A binder for this site on the DUF4174 domain-containing protein from Algoriphagus has to satisfy greasy and polar groups at once. Loops and a short helical stretch present tryptophan, leucine, proline and methionine alongside charged side chains and exposed backbone. Covering the nonpolar patches can be favorable, but burying a neighboring polar group without a partner carries a cost.

Target sequence: MKLFIIFAFMLISIPFSKKQLNDFKWENRLIVTFDIPKNYFESVNPSDLKERKLLFFAFESGNLINSNFKGEIDQSEFLKLHEKYGSEYFLIGLDGGIKSMGQSKDFSLEKLIKQIDSMPMRQSELKKKTDGIK

Starting minibinder, 75 residues: MDEAALRELKEIVREALRHYRGPPQPLPPFDFKSATPEQVLDFFKKHVDDPGTYPATLAEVLLEEYGITEAELEQ

In silico complex, binder last:
Amino acid sequence: MKLFIIFAFMLISIPFSKKQLNDFKWENRLIVTFDIPKNYFESVNPSDLKERKLLFFAFESGNLINSNFKGEIDQSEFLKLHEKYGSEYFLIGLDGGIKSMGQSKDFSLEKLIKQIDSMPMRQSELKKKTDGIK
Amino acid sequence: MDEAALRELKEIVREALRHYRGPPQPLPPFDFKSATPEQVLDFFKKHVDDPGTYPATLAEVLLEEYGITEAELEQ
């Protein structure tokens, strides 16, 4: 009886944790923006983002205003990127490393997607898909 | 090198090896002996998943500089 109850409680409590930046390592690539016009993500096909394991987090005036992530994040940790580097956009790879960053005037979602597609891990994902290895 | 940094280096190379391999290739010169743990981590993060760099090269660095074998990476 007691072991069954403990198991059930463990299953119930897992889904409500706030995600830190490091919690996305090896799960998703991230684009994090600060005070960049938010509507450019609205024109992107959601399947193109999902195919690349790509999540975006658009911040404006210190608040998350748009994202394709369904859960909750620790927003203060994400804001520290902007505070530490002074950059308005960041591309974070699967390893958690900053692969690209810069200012609003140099931001291009198309360029960042092309950069992702040049990455060896992205190329490996495409080969596994083509070869039918799943 | 502290234990937390070493653990992260192993994770980076281990996970990269799950996705792609390749023959070892030279990396830019880097002074691992005088570098701080943060500097070593930044070097690995700059080169992992970068066109022209293969995880086998980074695995060779782990063996040469820190004595970490490929078997240990698979744990």

All structures and effects on binding described here were computed, and none has been checked by experiment.

In the starting model, the binder's first helix ran past target Lys25 and Trp26 toward Met121 and Ser124. The end of its second helix and the following loop lay against target Asp95, Gly97, Lys99 and the stretch from Ser118 to Met121.

## Design 1: Pro51Leu

Binder Pro51, in the loop after the second helix, rested against target Ser118. With leucine there, the design ranked far worse than the start, and no reliable binding pose emerged. Proline restricts the backbone, so its ring may have held this loop in a shape that suited the target.

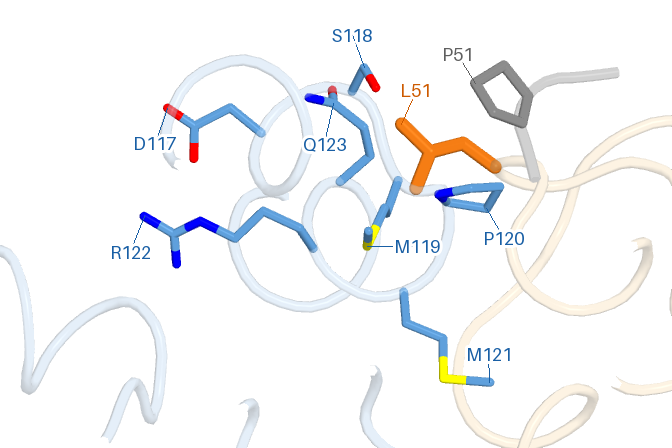
Pro51Leu overlaid on the earlier pose near target Ser118, Met119 and Pro120, with the old side chain gray, the new one orange and target residues blue. Here and below, any dashes link polar atoms that lie close in one sampled model; the text counts only contacts that most of the models share.

## Design 2: Glu11Ala + Glu15Asp + Asp50Gly

Binder Glu11 formed a salt bridge with target Lys25 and both hydrogen-bonded to and leaned on Trp26. Glu15 also lay against Trp26, while Asp50 grazed Pro120. Predicted affinity fell sharply, and the binder could not be placed with confidence. Shorter helix side chains may have uncovered the tryptophan, and glycine may have loosened the loop, but these effects could not be separated.

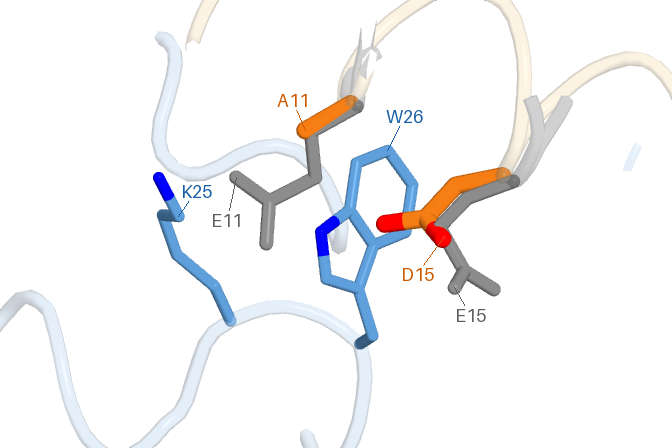
Glu11Ala and Glu15Asp overlaid on the earlier pose beside target Lys25 and Trp26.

## Design 3: Tyr20Phe + Asp49Pro

Binder Tyr20 covered target Pro120 and Met121. Asp49 sat against Met119 and Met121 and hydrogen-bonded to the Met121 backbone. The design scored far below the start, with no dependable pose. Proline cannot reproduce a carboxylate's hydrogen bond and also constrains the loop, though the missing tyrosine hydroxyl could have mattered too.

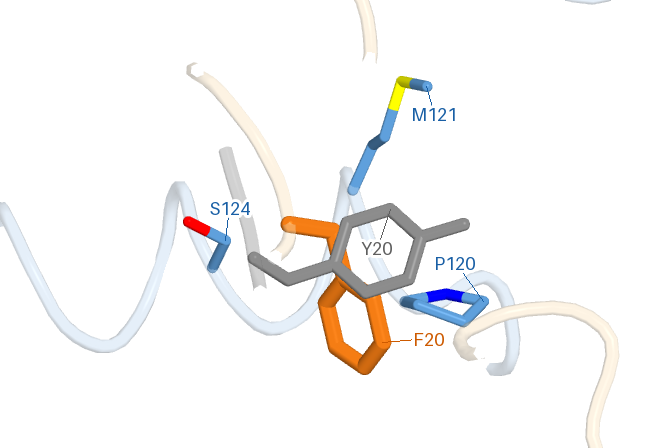
Tyr20Phe overlaid on the earlier pose near target Pro120, Met121 and Ser124.

## Design 4: Asp50Glu

This swap lengthened the binder loop residue that grazed target Pro120 while keeping its charge. The modelled interface improved, and the design became the running best. Glu50 lightly touched both Lys99 and Pro120. A longer reach toward the positive lysine may have helped, but no salt bridge appeared, and such faint contacts explained little.

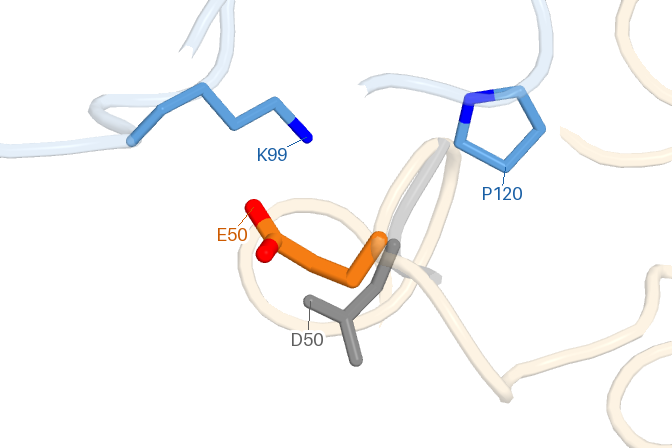
Asp50Glu with target Lys99 and Pro120.

## Design 5: Glu11Leu + Asp49Met

In the running best, binder Glu11 paired with target Lys25, and Asp49 still held the Met121 backbone. Making both hydrophobic was expected to hurt badly, and the pose became uncertain. Methionine might seem a good match for target Met119 and Met121, but it is a poor substitute for aspartate as a hydrogen-bond acceptor. Leucine also gave up the salt bridge, so either swap could have been responsible.

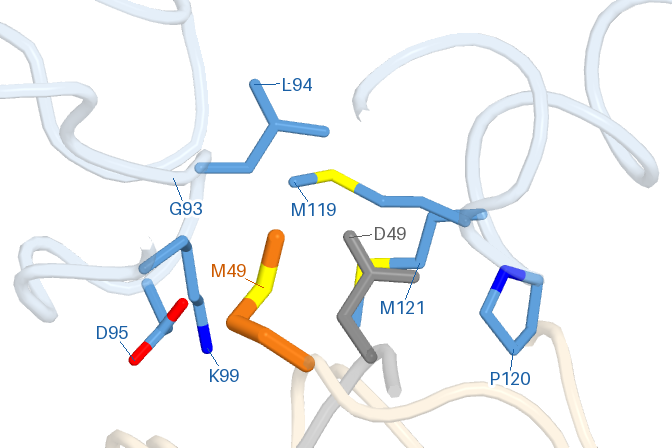
Asp49Met overlaid on the earlier pose among target Asp95, Lys99, Met119 and Met121.

## Design 6: His19Phe

Binder His19, at the end of the first helix, lay on target Met121 and made a hydrogen bond involving backbone with Ser124. The phenylalanine design ranked far below the running best.

Phe19 touched Met121 and Ser124, but the hydrogen bond was gone. Binder Tyr20 left Pro120 and Met121 for target Lys127, and binder Glu38 lost a salt bridge with Lys84. New contacts from binder Ile12 to Trp26 and from Val48 to Met121 apparently did not compensate. In this sequence, the larger ring seemed to unsettle the surrounding fit.

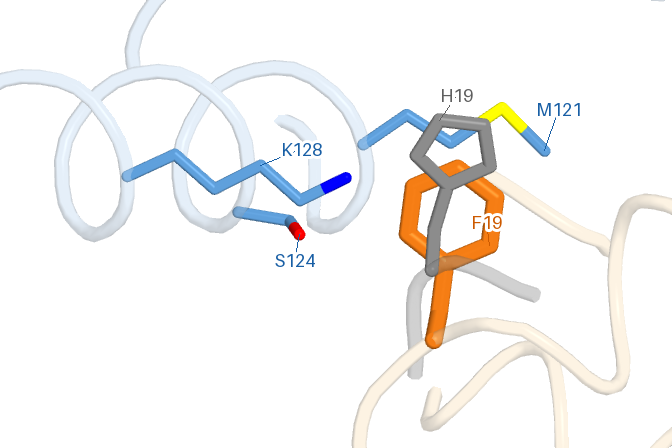
His19Phe beside target Met121, Ser124 and Lys128.

## Design 7: Glu11Trp

Here the only swap was at binder Glu11, the salt-bridge partner of target Lys25. Predicted affinity dropped steeply, and the model offered no trustworthy arrangement of the two proteins. Tryptophan can stack against aromatic rings or lysine chains, but the lost charge, the added bulk or both probably outweighed that possibility.

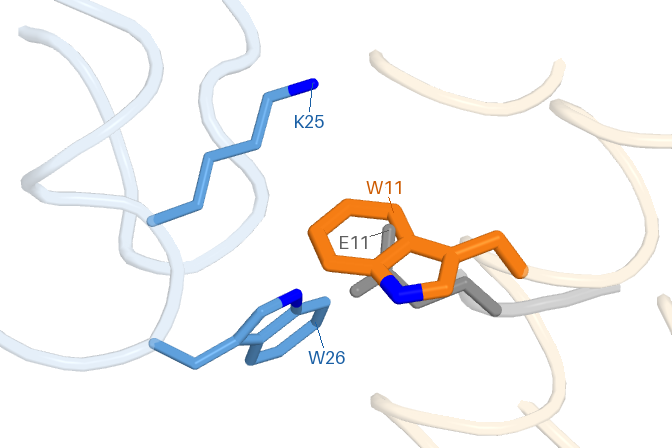
Glu11Trp with target Lys25 and Trp26.

## Design 8: Glu11Asp + Ala16Ile + Asp49Ser

These swaps shortened the binder's acid facing target Lys25, enlarged an alanine that skimmed Met121, and trimmed the aspartate bonded to the Met121 backbone. The design ranked much worse and lacked a credible pose. Aspartate and serine remain polar but may have fallen short of their partners, while branched isoleucine may have crowded the helix face. No single cause was isolated.

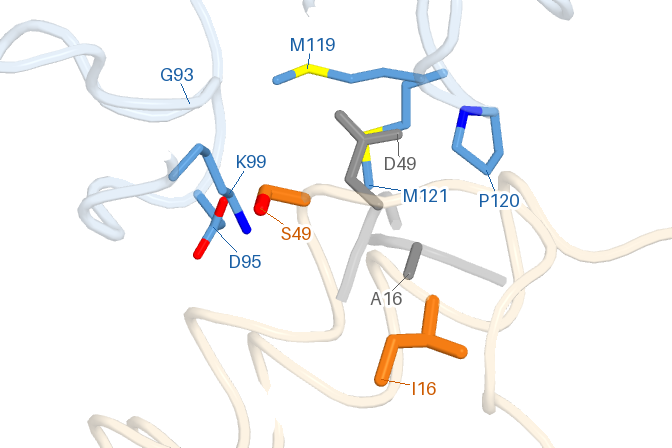
Ala16Ile and Asp49Ser overlaid on the earlier pose near target Asp95, Met119 and Met121.

## Design 9: Lys45Arg

Binder Lys45, in the second helix, lay against target Gly97 and shared a backbone hydrogen bond with Lys99. Arginine left the ranking essentially unchanged, and the swap was not kept. Arg45 made the same contacts, probably because both side chains are long and positive and the hydrogen bond did not depend on their tips.

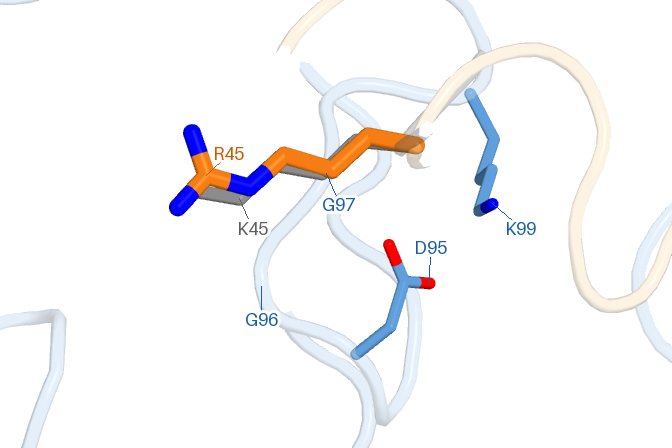
Lys45Arg beside target Asp95, Gly96, Gly97 and Lys99.

## Design 10: His19Gln + Lys45Arg

The arginine swap beside target Gly97 was paired with glutamine in place of binder His19, which contacted Met121 and Ser124. This design scored well below the running best, with no convincing pose. Since Lys45Arg alone had been neutral, glutamine was the likelier cause. It can form hydrogen bonds but has no ring to lay against methionine, although design 6 showed that a ring was not sufficient.

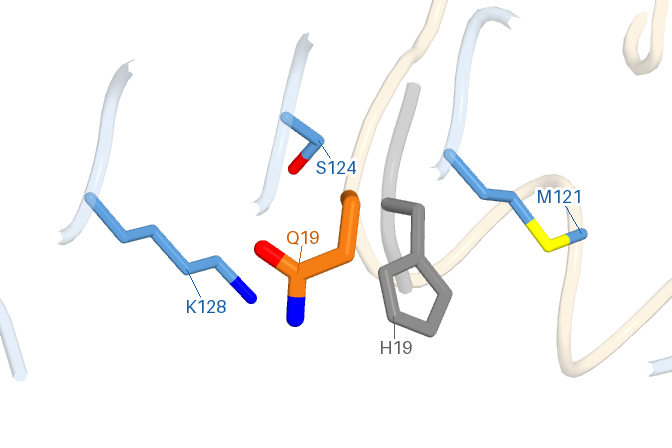
His19Gln overlaid on the earlier pose near target Met121, Ser124 and Lys128.

## Design 11: Ile12Val + Val48Gln

Binder Ile12 just reached target Trp26, and Val48 sat against Asp95 with a backbone hydrogen bond to Lys99. The swaps were expected to hurt considerably, and the binder's position was left unresolved. Flexible, polar glutamine may have fitted the loop less well than compact valine. Shrinking Ile12 could also have weakened the binder's own packing.

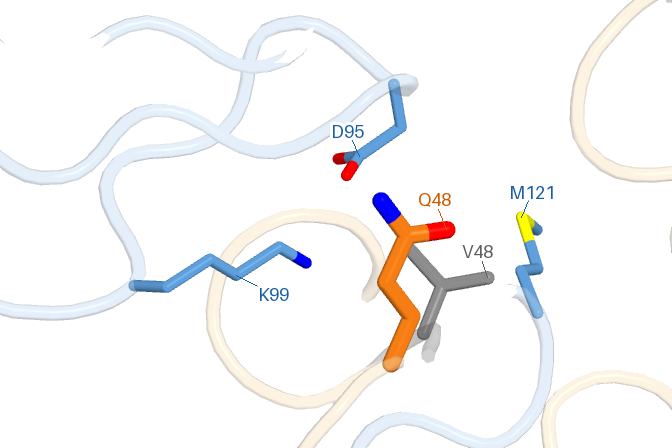
Val48Gln overlaid on the earlier pose among target Asp95, Lys99 and Met121.

## Design 12: Glu15Arg + His19Phe + Lys45Arg

Binder Glu15 lay on target Trp26, His19 met Met121 and Ser124, and Lys45 bordered Gly97 and Lys99. Predicted affinity rose, and all three swaps entered the running best.

Arg15 stayed on Trp26, where its flat, positive end could in principle interact with the aromatic ring. Phe19 now reached Leu94 as well as Met121 and Ser124, and the backbone hydrogen bond with Ser124 survived. Arg45 kept the lysine's contacts but came near the like charge of Lys25, and binder Glu11 lost its salt bridge to that residue.

Alone, His19Phe had ranked far worse and Lys45Arg had been neutral. The arginines may have let the phenylalanine settle into the nonpolar patch, but Glu15Arg was never tried separately, so the gain belonged to the combination.

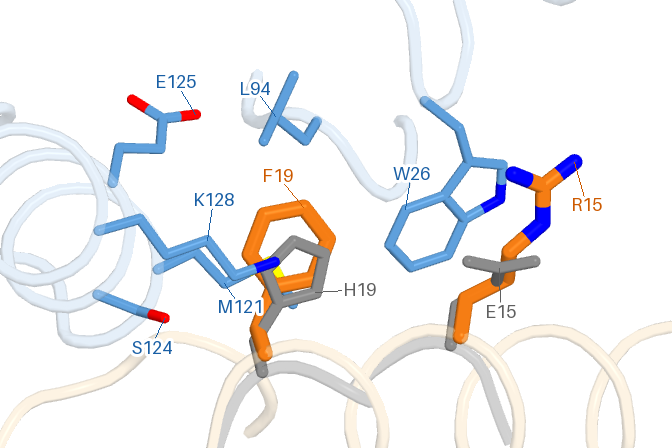
Glu15Arg and His19Phe with target Trp26, Leu94, Met121 and Ser124.

## Design 13: Ala16Ile + Phe19Arg + Asp49Leu

Binder Ala16 skimmed target Trp26 and Met121, Phe19 covered Leu94, Met121 and Ser124, and Asp49 bonded to the Met121 backbone. The result ranked far worse, without a reliable pose. A charge had been introduced at a largely greasy patch and a hydrocarbon at a backbone hydrogen bond. Either mismatch, or crowding by isoleucine, could account for the loss.

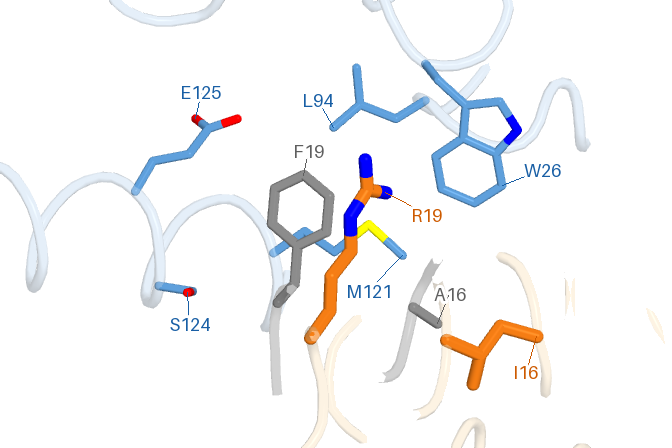
Ala16Ile and Phe19Arg overlaid on the earlier pose near target Trp26, Leu94 and Met121.

## Design 14: Arg15Ile + Val48Trp

Binder Arg15 rested on target Trp26, while Val48 contacted Asp95 and Lys99. The modelled interface deteriorated greatly, and the binder shifted.

Ile15 still touched Trp26, now joined by binder Glu11 and Ile12. Trp48 hydrogen-bonded to Asp95 and lay on Met121, but the bond with Lys99 disappeared. Phe19 lost Leu94 and its hydrogen bond with Ser124, and Tyr20 lost Pro120. The bulky tryptophan may have wedged the binder out of position, though the loss of arginine could have contributed.

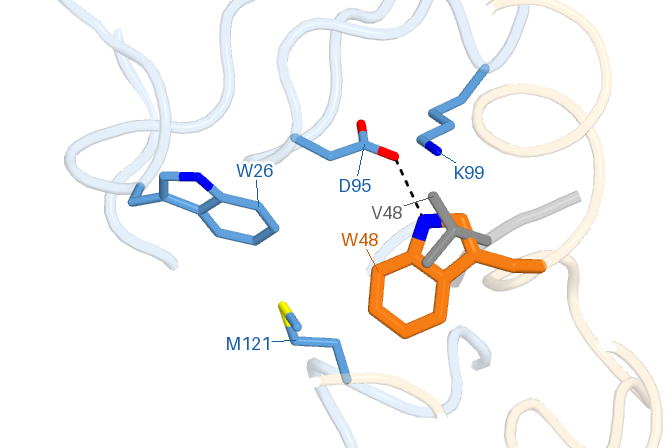
Val48Trp among target Trp26, Asp95, Lys99 and Met121.

## Design 15: Arg18His

Binder Arg18, on the first helix, barely reached target Lys128. The histidine design scored about level with the running best and was set aside. His18 gained a backbone hydrogen bond with Lys128, but a bond at the rim of the site may be worth little when water can substitute for it.

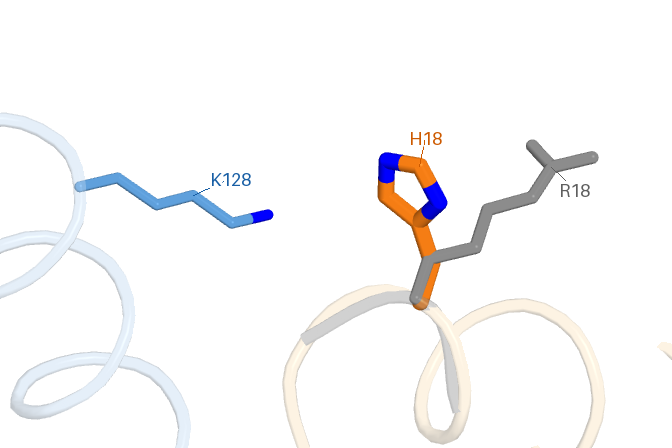
Arg18His beside target Lys128.

## Design 16: Arg18His + Glu50Ile

The histidine swap near target Lys128 was combined with isoleucine at binder Glu50, which brushed Pro120. This design scored above the running best and replaced it, carrying both swaps forward.

His18 only grazed Lys128, and Ile50 lightly touched Lys99 and Pro120. Because Arg18His alone had been neutral, the gain pointed to Ile50, at least alongside histidine. Glutamate and isoleucine both offer more nonpolar surface than the original aspartate, which might suit the neighboring proline, but the contacts were too slight to establish this.

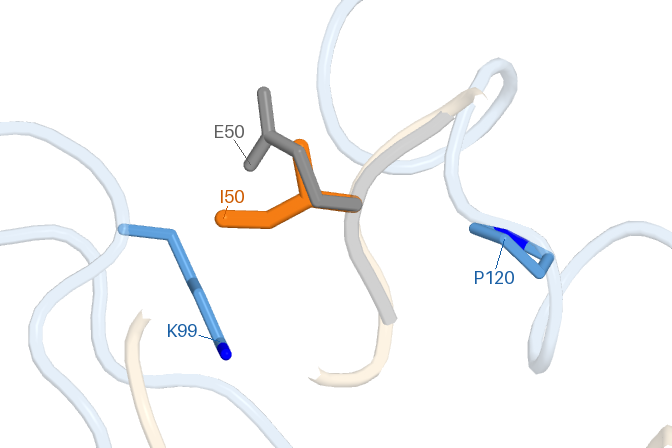
Glu50Ile with target Lys99 and Pro120.

## Design 17: Ala16Gly + Tyr20Phe + Asp49Ser

Binder Ala16 lay just within reach of target Trp26 and Met121, and Tyr20 covered Pro120 and Met121. Asp49 held the Met121 backbone but sat near the like charge of Asp95. Predicted affinity fell a long way, and no confident placement was found. Any relief from repulsion was apparently outweighed, perhaps by a weaker hydrogen bond, a helix loosened by glycine or the missing hydroxyl.

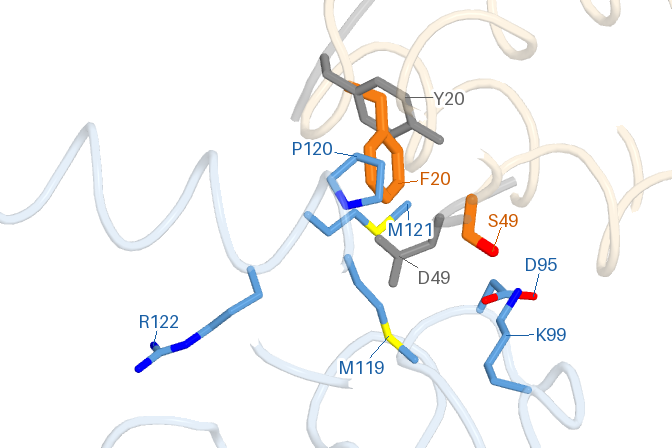
Tyr20Phe and Asp49Ser overlaid on the earlier pose near target Asp95, Met119, Pro120 and Met121.

## The resulting binder

Design 16 was the overall best. It carried Glu15Arg + Arg18His + His19Phe + Lys45Arg + Asp50Ile relative to the start, ranked far better, and had a confidently predicted interface.

Final sequence: MDEAALRELKEIVRRALHFYRGPPQPLPPFDFKSATPEQVLDFFRKHVDIPGTYPATLAEVLLEEYGITEAELEQ

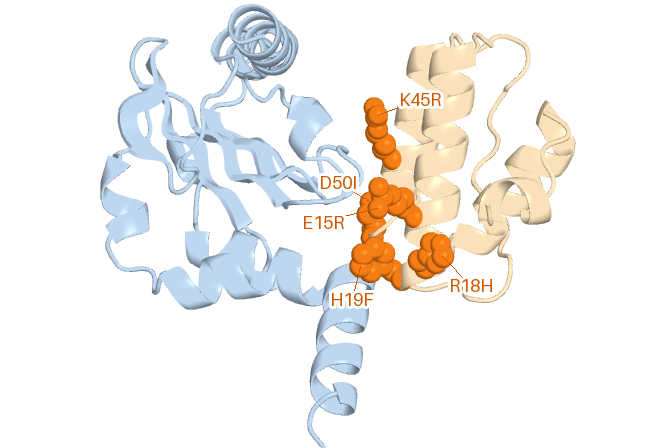
The final complex, with the target pale blue, the binder pale orange and side chains that differ from the start shown as orange spheres.

## What the target wants

The predictions favored an aromatic cover for the target's nonpolar patch. Binder Phe19 ended up spanning Trp26, Leu94, Met121 and Ser124, with Tyr20 on Pro120 and Met121. Phenylalanine was favored only together with Arg15, on Trp26, and Arg45, beside Gly97 and Lys99. Binder Glu8, never varied, supplied the remaining salt bridge to Lys25. Every design replacing Glu11 ranked far worse, even though its own salt bridge later proved dispensable.

In the binder loop, the models favored compact Val48 against Asp95 and Lys99, Asp49 as an acceptor for the Met121 backbone, and rigid Pro51 against Ser118. Every design lacking Asp49 lost its pose, although each carried other swaps too. The rim offered more freedom: position 18 accepted arginine or histidine, and position 50 did better with glutamate and then isoleucine.

The predictions argued against glutamine at position 19 and leucine at position 51, and, less directly, against arginine at 19, larger residues at 48 or replacing Ala16. Above all, they disfavored gaining new contacts at the cost of displacing Tyr20 from Pro120 or losing the hydrogen bond with Ser124.